# Side-chain swaps in a minibinder against GrpE

Target, protein GrpE from Bacteria candidate phyla: MKRKGPVTKLKEALDEKNNEIKELKDKYLRLLAELDNYRKRMEKELVERKKFAMVEFFMKVIPVLDSFDRAMSGAELNNDFENFYKGVEIIHRQLIEALRSLGLVEFSGLDETFDPNRHEAVATVETDDKPENTVIEEISKGYMIDNRVIKPAKVFVSKQKEGEEGGQEDAKNNRD

Starting design, a minibinder of 64 residues: MSEELIEEFEKASPAEQFSMARDLAEERIEAAANSDSPGAIEEAIEVLVELDDFLDEFLRRARR

The site on GrpE is a long, mostly helical surface rich in hydrophobic side chains. Target residues Met54, Phe57 and Phe58 mark one end, Val61, Phe68, His92 and Leu95 the middle, and Met72, Phe84, Tyr85 and Val88 the other end. Strands carrying Tyr143, Ile150 and Lys151 border it. The binder lays its second and third helices along this surface.

All structures and binding effects described here are computed, and none is measured. Each variant makes one swap in the incumbent, the best design so far, and is compared with it.

## 1. A15V

Once A15V is introduced, the design becomes a tighter binder in the prediction. Ala15, on the binder's second helix, only grazes target Phe84. Valine adds two methyl groups and settles against target Ala75, Phe81 and Phe84, while binder Val49 picks up a contact with target Leu99. The gain probably comes from filling a hydrophobic recess that alanine is too small to occupy. This variant becomes the incumbent.

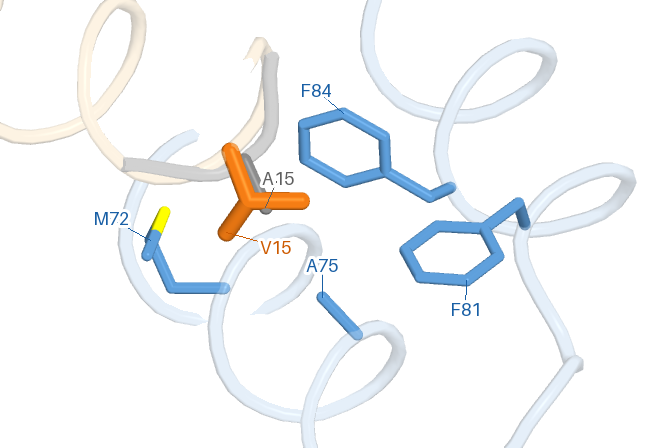
A15V beside target Met72, Ala75, Phe81 and Phe84, with the old side chain in gray, the new one in orange and the target's residues in blue. Throughout, dashed lines are the polar contacts of just the one model drawn; the text goes by what most predictions agree on, which may be fewer bonds.

## 2. L48E

After L48E, the binder is predicted to bind far more loosely. Leu48, on its third helix, sits among target Phe57, Val61, Leu95 and Leu99. Glutamate reaches the same residues, but none of them can balance its charge, so the likely cost is stripping water from a carboxylate with nothing offered in return. Elsewhere, binder Ile41 gains target Phe57 and binder Val49 loses target Leu99. The incumbent keeps Leu48.

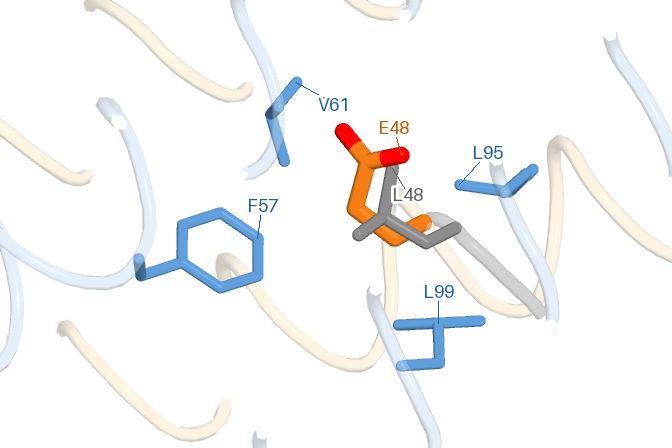
L48E among target Phe57, Val61, Leu95 and Leu99.

## 3. D52M

Swapping in D52M is expected to leave the design about as good a binder as before. Asp52, on the third helix, hydrogen-bonds to target His92 and rests against Leu95. Methionine keeps Leu95, has a backbone hydrogen bond with His92, and extends to target Ile96, Leu99 and Tyr143. Binder Asp53 also leans onto target Lys151, while binder Ala33 leaves target Met54. The extra hydrophobic contact may simply offset the loss of aspartate's polar interaction. The swap is not carried forward.

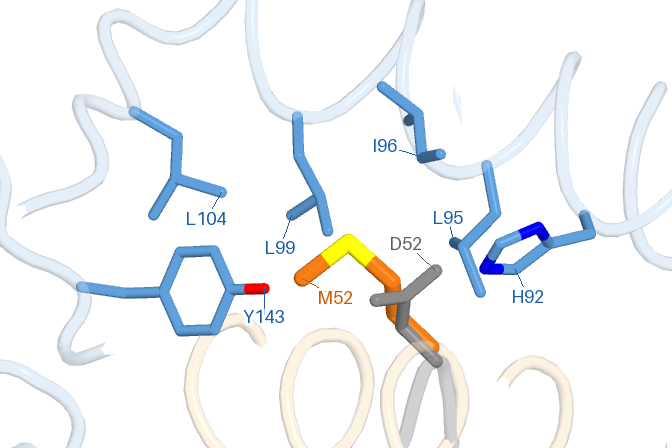
D52M with target His92, Leu95, Ile96, Leu99, Leu104 and Tyr143.

## 4. I29V

Once I29V is introduced, modelled binding becomes neither tighter nor weaker. Ile29, on the second helix, lies against target Phe57 and Phe58, and valine still reaches both rings, although binder Val49 loses target Leu99. Both side chains are hydrophobic and branch next to the backbone, so isoleucine's additional carbon appears dispensable. The incumbent stands.

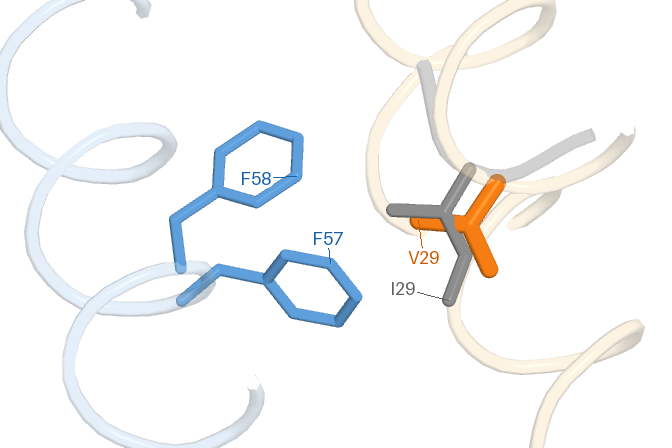
I29V next to target Phe57 and Phe58.

## 5. D52P

After D52P, computed binding is far weaker. Asp52 normally meets target His92 and Leu95, but the proline variant cannot be placed reliably on the target, so its contacts are unknown. Proline lacks the backbone amide hydrogen that a helix needs, and this position lies in the middle of the third helix. Since methionine is tolerated here, a distorted helix is a likelier cause than the missing carboxylate. Asp52 stays.

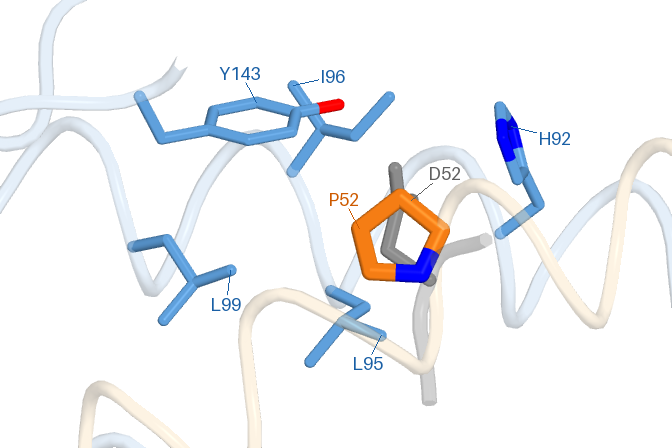
D52P with target His92, Leu95, Ile96, Leu99 and Tyr143.

## 6. S19L

Swapping in S19L is predicted to leave a much weaker binder of GrpE. Ser19, on the second helix, touches target Met72, and so does leucine. Farther away, binder Leu55 loses target Phe68 and binder Val49 loses target Leu99. The local contact does not explain so large a drop. One possibility is that the bulkier side chain lacks room and nudges the binder out of its seat. The incumbent keeps its serine.

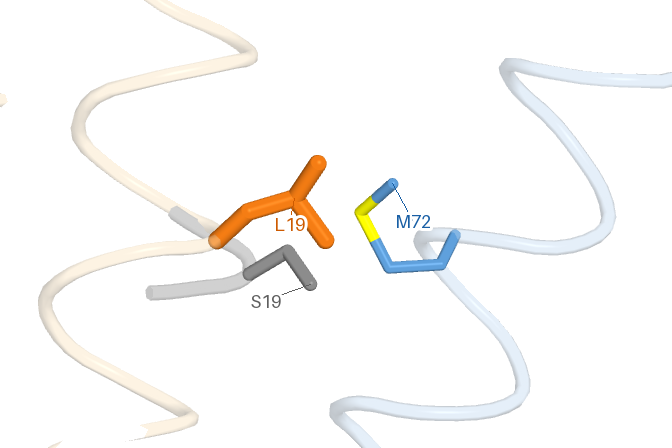
S19L beside target Met72.

## 7. F18W

Once F18W is introduced, the design becomes a far weaker binder in the model. Phe18, on the second helix, fits into a pocket formed by target Phe68, Ala71, Met72, Phe84, Val88 and Ile91. With tryptophan, no dependable bound arrangement emerges. The new side chain is still aromatic, but its double ring is probably too large for a space that already closes around phenylalanine. The swap is dropped.

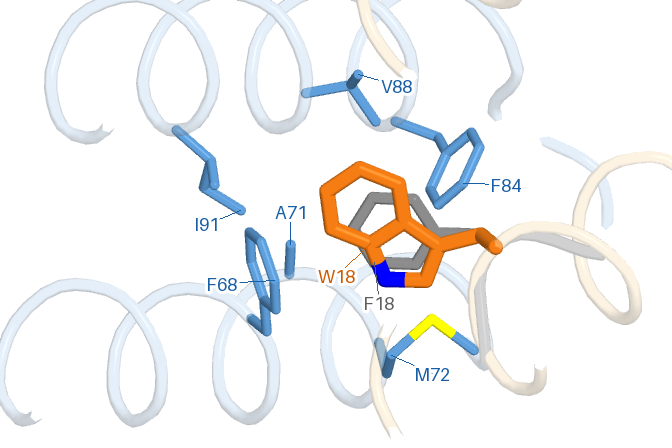
F18W among target Phe68, Ala71, Met72, Phe84, Val88 and Ile91.

## 8. L48M

After L48M, the binder is expected to bind more tightly. Methionine retains leucine's contacts with target Phe57, Val61 and Leu95 but gives up Leu99, as does neighbouring binder Val49. On the second helix, Glu26 gains a contact with target Leu65.

These changes do not fully account for the improvement. Methionine is nonpolar, unlike the glutamate tried here, and its flexible, unbranched chain may follow the pocket's shape better than leucine does. The new incumbent carries A15V+L48M.

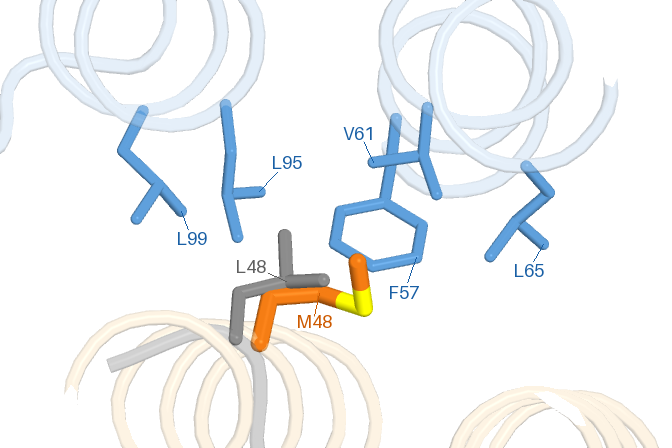
L48M with target Phe57, Val61, Leu65, Leu95 and Leu99.

## 9. I29M

Swapping in I29M leaves a weaker binder, according to the prediction. Methionine meets target Phe57 and Phe58 just as isoleucine does, but other residues along the second helix lose contacts: Arg22 and Glu26 with target Leu65, and Ala33 with target Met54. Given that valine is tolerated, this position seems to suit a compact, branched side chain, and a longer one may shift the helix. Ile29 remains.

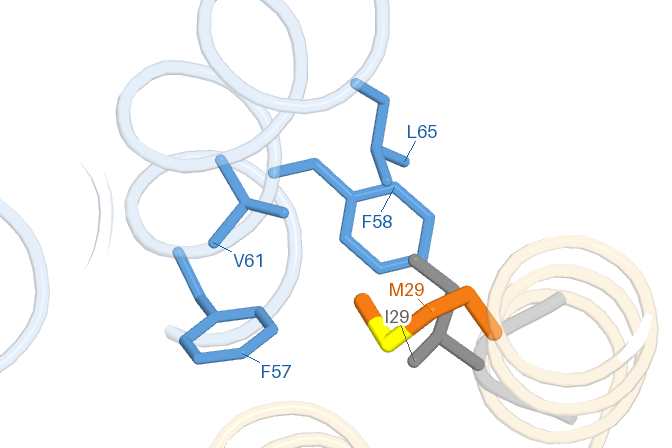
I29M near target Phe57, Phe58, Val61 and Leu65.

## 10. D53L

Once D53L is introduced, predicted affinity is about unchanged. Asp53, on the third helix, forms a salt bridge with Lys151 on a target strand. Leucine gives up that pairing and instead lies against target Tyr143 and Lys151. A tyrosine ring and a lysine's carbon chain both offer nonpolar surface, which plausibly makes this an even trade. The incumbent stands.

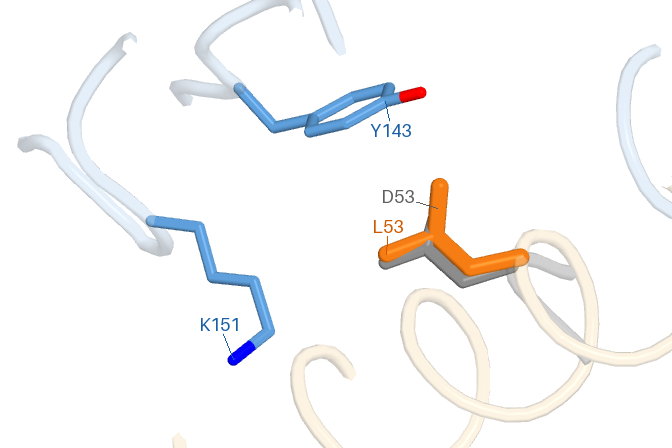
D53L beside target Tyr143 and Lys151.

## 11. F18L

After F18L, the binder is modelled as binding much as before. Leucine keeps phenylalanine's contacts with target Phe68, Met72, Phe84 and Val88 but no longer reaches Ala71, while binder Val15 gains target Met72. The pocket apparently does not require an aromatic ring, and it accepts a somewhat smaller hydrophobic group much more readily than the larger tryptophan. With no clear gain, Phe18 is retained.

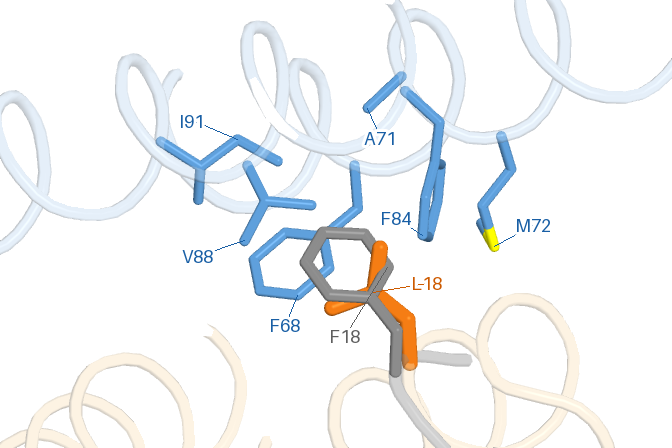
F18L with target Phe68, Ala71, Met72, Phe84, Val88 and Ile91.

## 12. E42R

Swapping in E42R is predicted to leave a roughly equal binder. In the incumbent, Glu42 sits near the start of the third helix and has no consistent partner on the target. Arginine brings a positive charge close to target Arg148. That could be repulsive, but water probably screens the charges at this edge of the site, and both long side chains may be free to move apart. Glu42 stays.

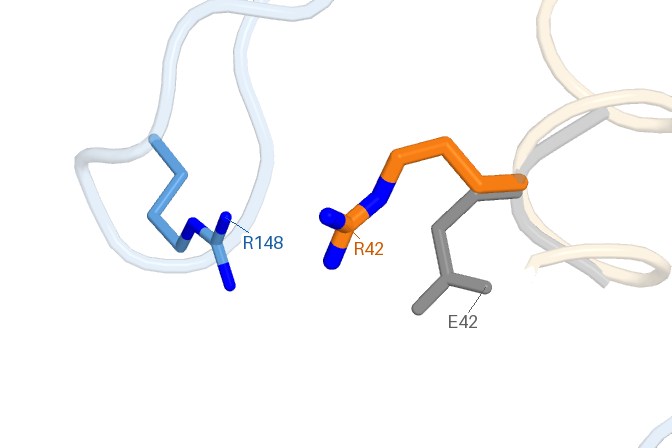
E42R near target Arg148.

## 13. E46S

Once E46S is introduced, computed binding is neither stronger nor weaker. Glu46, on the third helix, rests against target Ile150, which the shorter serine only brushes. Contact between a charged side chain and an isoleucine at the rim seems to contribute little, so trimming it costs little. The incumbent is unchanged.

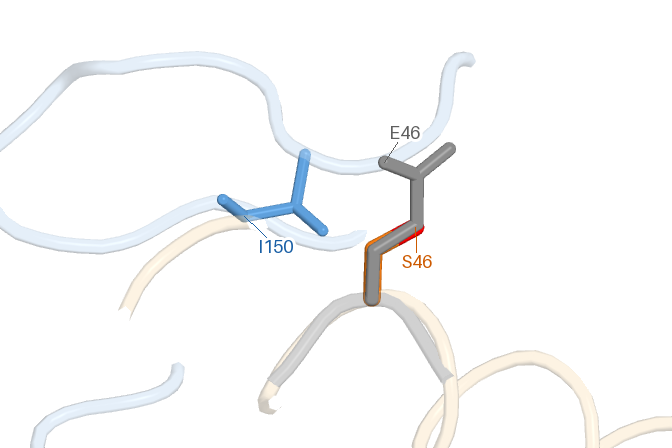
E46S beside target Ile150.

## 14. M48R

After M48R, the binder is expected to bind far more loosely. Met48 nestles against target Phe57, Val61 and Leu95, whereas the arginine variant yields no trustworthy placement from which to read contacts. A large, charged group is presumably hard to bury among those residues. With glutamate also faring badly here, the pocket appears to reject charge of either sign. Met48 is kept.

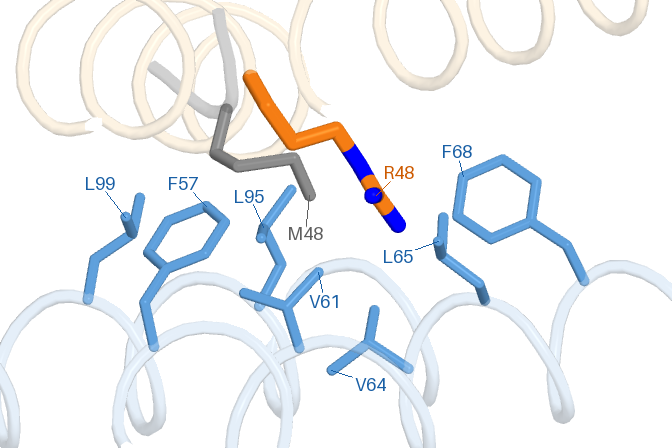
M48R laid onto the incumbent's pose, with target Phe57, Val61, Val64, Leu65, Phe68, Leu95 and Leu99.

## 15. D56S

Swapping in D56S leaves an about equally good binder in the model. Asp56, on the third helix, lies against target His92, and serine makes only glancing contact with it. Binder Asp52, Leu55 and Leu59 also engage that histidine in the incumbent, which may be why this contact can be spared. The swap is not adopted.

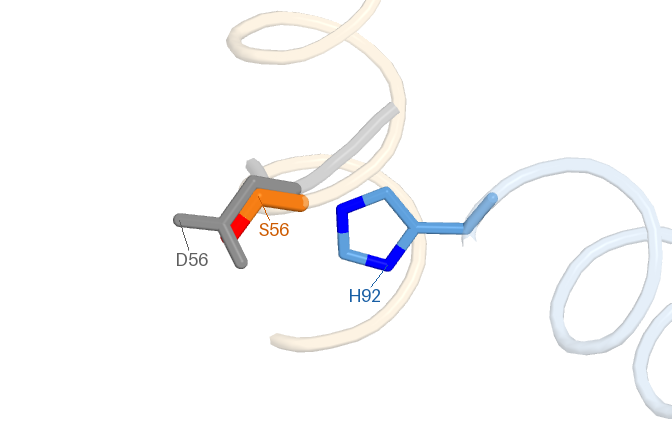
D56S next to target His92.

## 16. R22L

Once R22L is introduced, the design is predicted to become a much weaker binder. Arg22, on the second helix, does two jobs: it lies along target Leu65 and Phe68, and its charged tip pairs with target Asp69. Leucine keeps only Phe68. Binder Glu26 now sits close to the like-charged Asp69, and binder Leu55 loses target Ile91. The arginine probably both attracts Asp69 and offsets the repulsion between the two acids, and leucine can do neither. Arg22 stays.

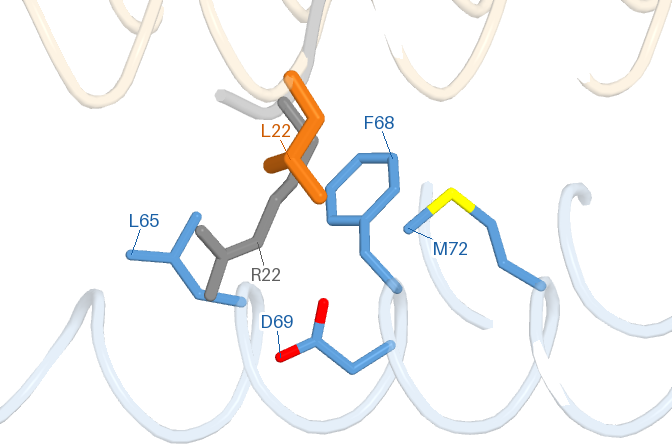
R22L with target Leu65, Phe68, Asp69 and Met72.

## 17. F18Q

After F18Q, modelled binding is far looser. Phe18 is surrounded by target Phe68, Ala71, Met72, Phe84 and Val88, and the glutamine variant has no reliably predicted position on the target. Leucine is similar to glutamine in size and is tolerated, so polarity is the likely problem: an amide would find few hydrogen-bond partners in this pocket. The incumbent keeps Phe18.

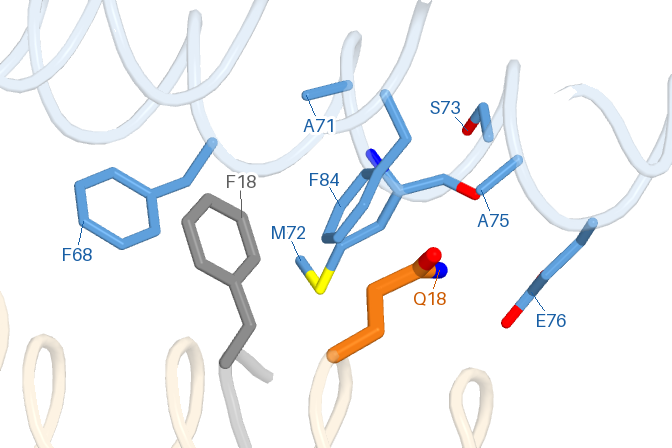
F18Q laid onto the incumbent's pose, with target residues including Phe68, Ala71, Met72 and Phe84.

## 18. D53E

Swapping in D53E is expected to leave binding about where it is. Glutamate is one carbon longer than aspartate and makes the same salt bridge with target Lys151. The flexible lysine can presumably accommodate either length. Asp53 is retained.

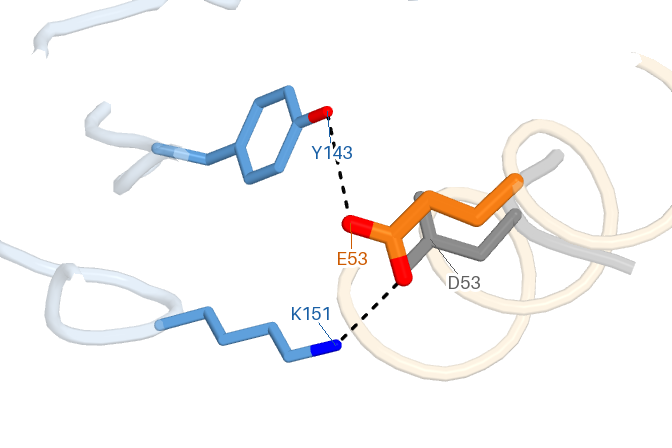
D53E with target Tyr143 and Lys151.

## 19. D53S

Once D53S is introduced, the design becomes neither a tighter nor a weaker binder in the prediction. Serine replaces the salt bridge to target Lys151 with a hydrogen bond. Aspartate, glutamate, leucine and serine all perform similarly at binder position 53, which suggests that the charge pair is either a minor contribution or easily replaced. The incumbent stands.

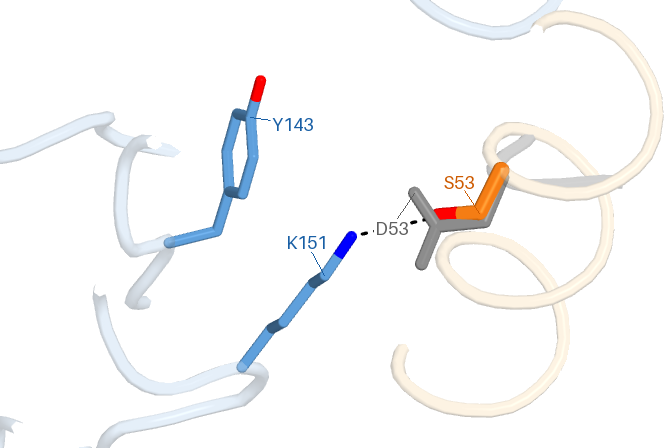
D53S beside target Tyr143 and Lys151.

## The resulting design

The best design overall is A15V+L48M. Its predicted binding is far better than that of the starting design, and its interface is modelled with confidence.

Final sequence: MSEELIEEFEKASPVEQFSMARDLAEERIEAAANSDSPGAIEEAIEVMVELDDFLDEFLRRARR

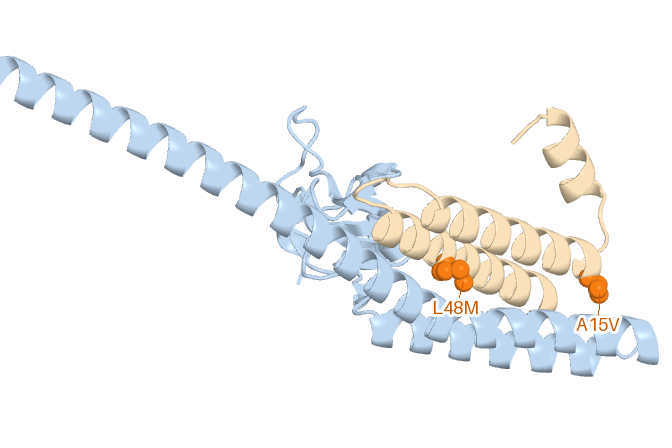
The whole final complex, with the target in pale blue, the binder in pale orange and the side chains changed by A15V+L48M as orange spheres.

## What GrpE wants from a binder

The predictions favor well-fitted hydrophobic side chains along the target's helices. Binder position 15 does better with valine than alanine against target Ala75, Phe81 and Phe84. Position 18 takes phenylalanine or leucine in the pocket around target Phe68, Met72 and Val88. Position 48 does best with methionine against target Phe57, Val61 and Leu95, whereas position 29 prefers isoleucine or valine against target Phe57 and Phe58. Binder Ile41, Ile45, Val49, Leu51, Leu55, Phe58 and Leu59 extend this nonpolar face, although no variant tests them.

Among the polar positions, the predictions favor keeping Arg22, which combines packing with a salt bridge to target Asp69, and the small Ser19 beside target Met72. Binder positions 42, 46, 53 and 56 accept the swaps tried without a clear gain, and position 52 takes either aspartate or methionine.

The changes to avoid, by these predictions, are a charge at position 48, tryptophan or a polar amide at 18, leucine at 19 or 22, proline within the helix at 52 and, less severely, methionine at 29. Added hydrophobic bulk is favored only where the target appears to have room for it, and the fit and chemistry of a side chain seem to matter more than how many neighbours it touches.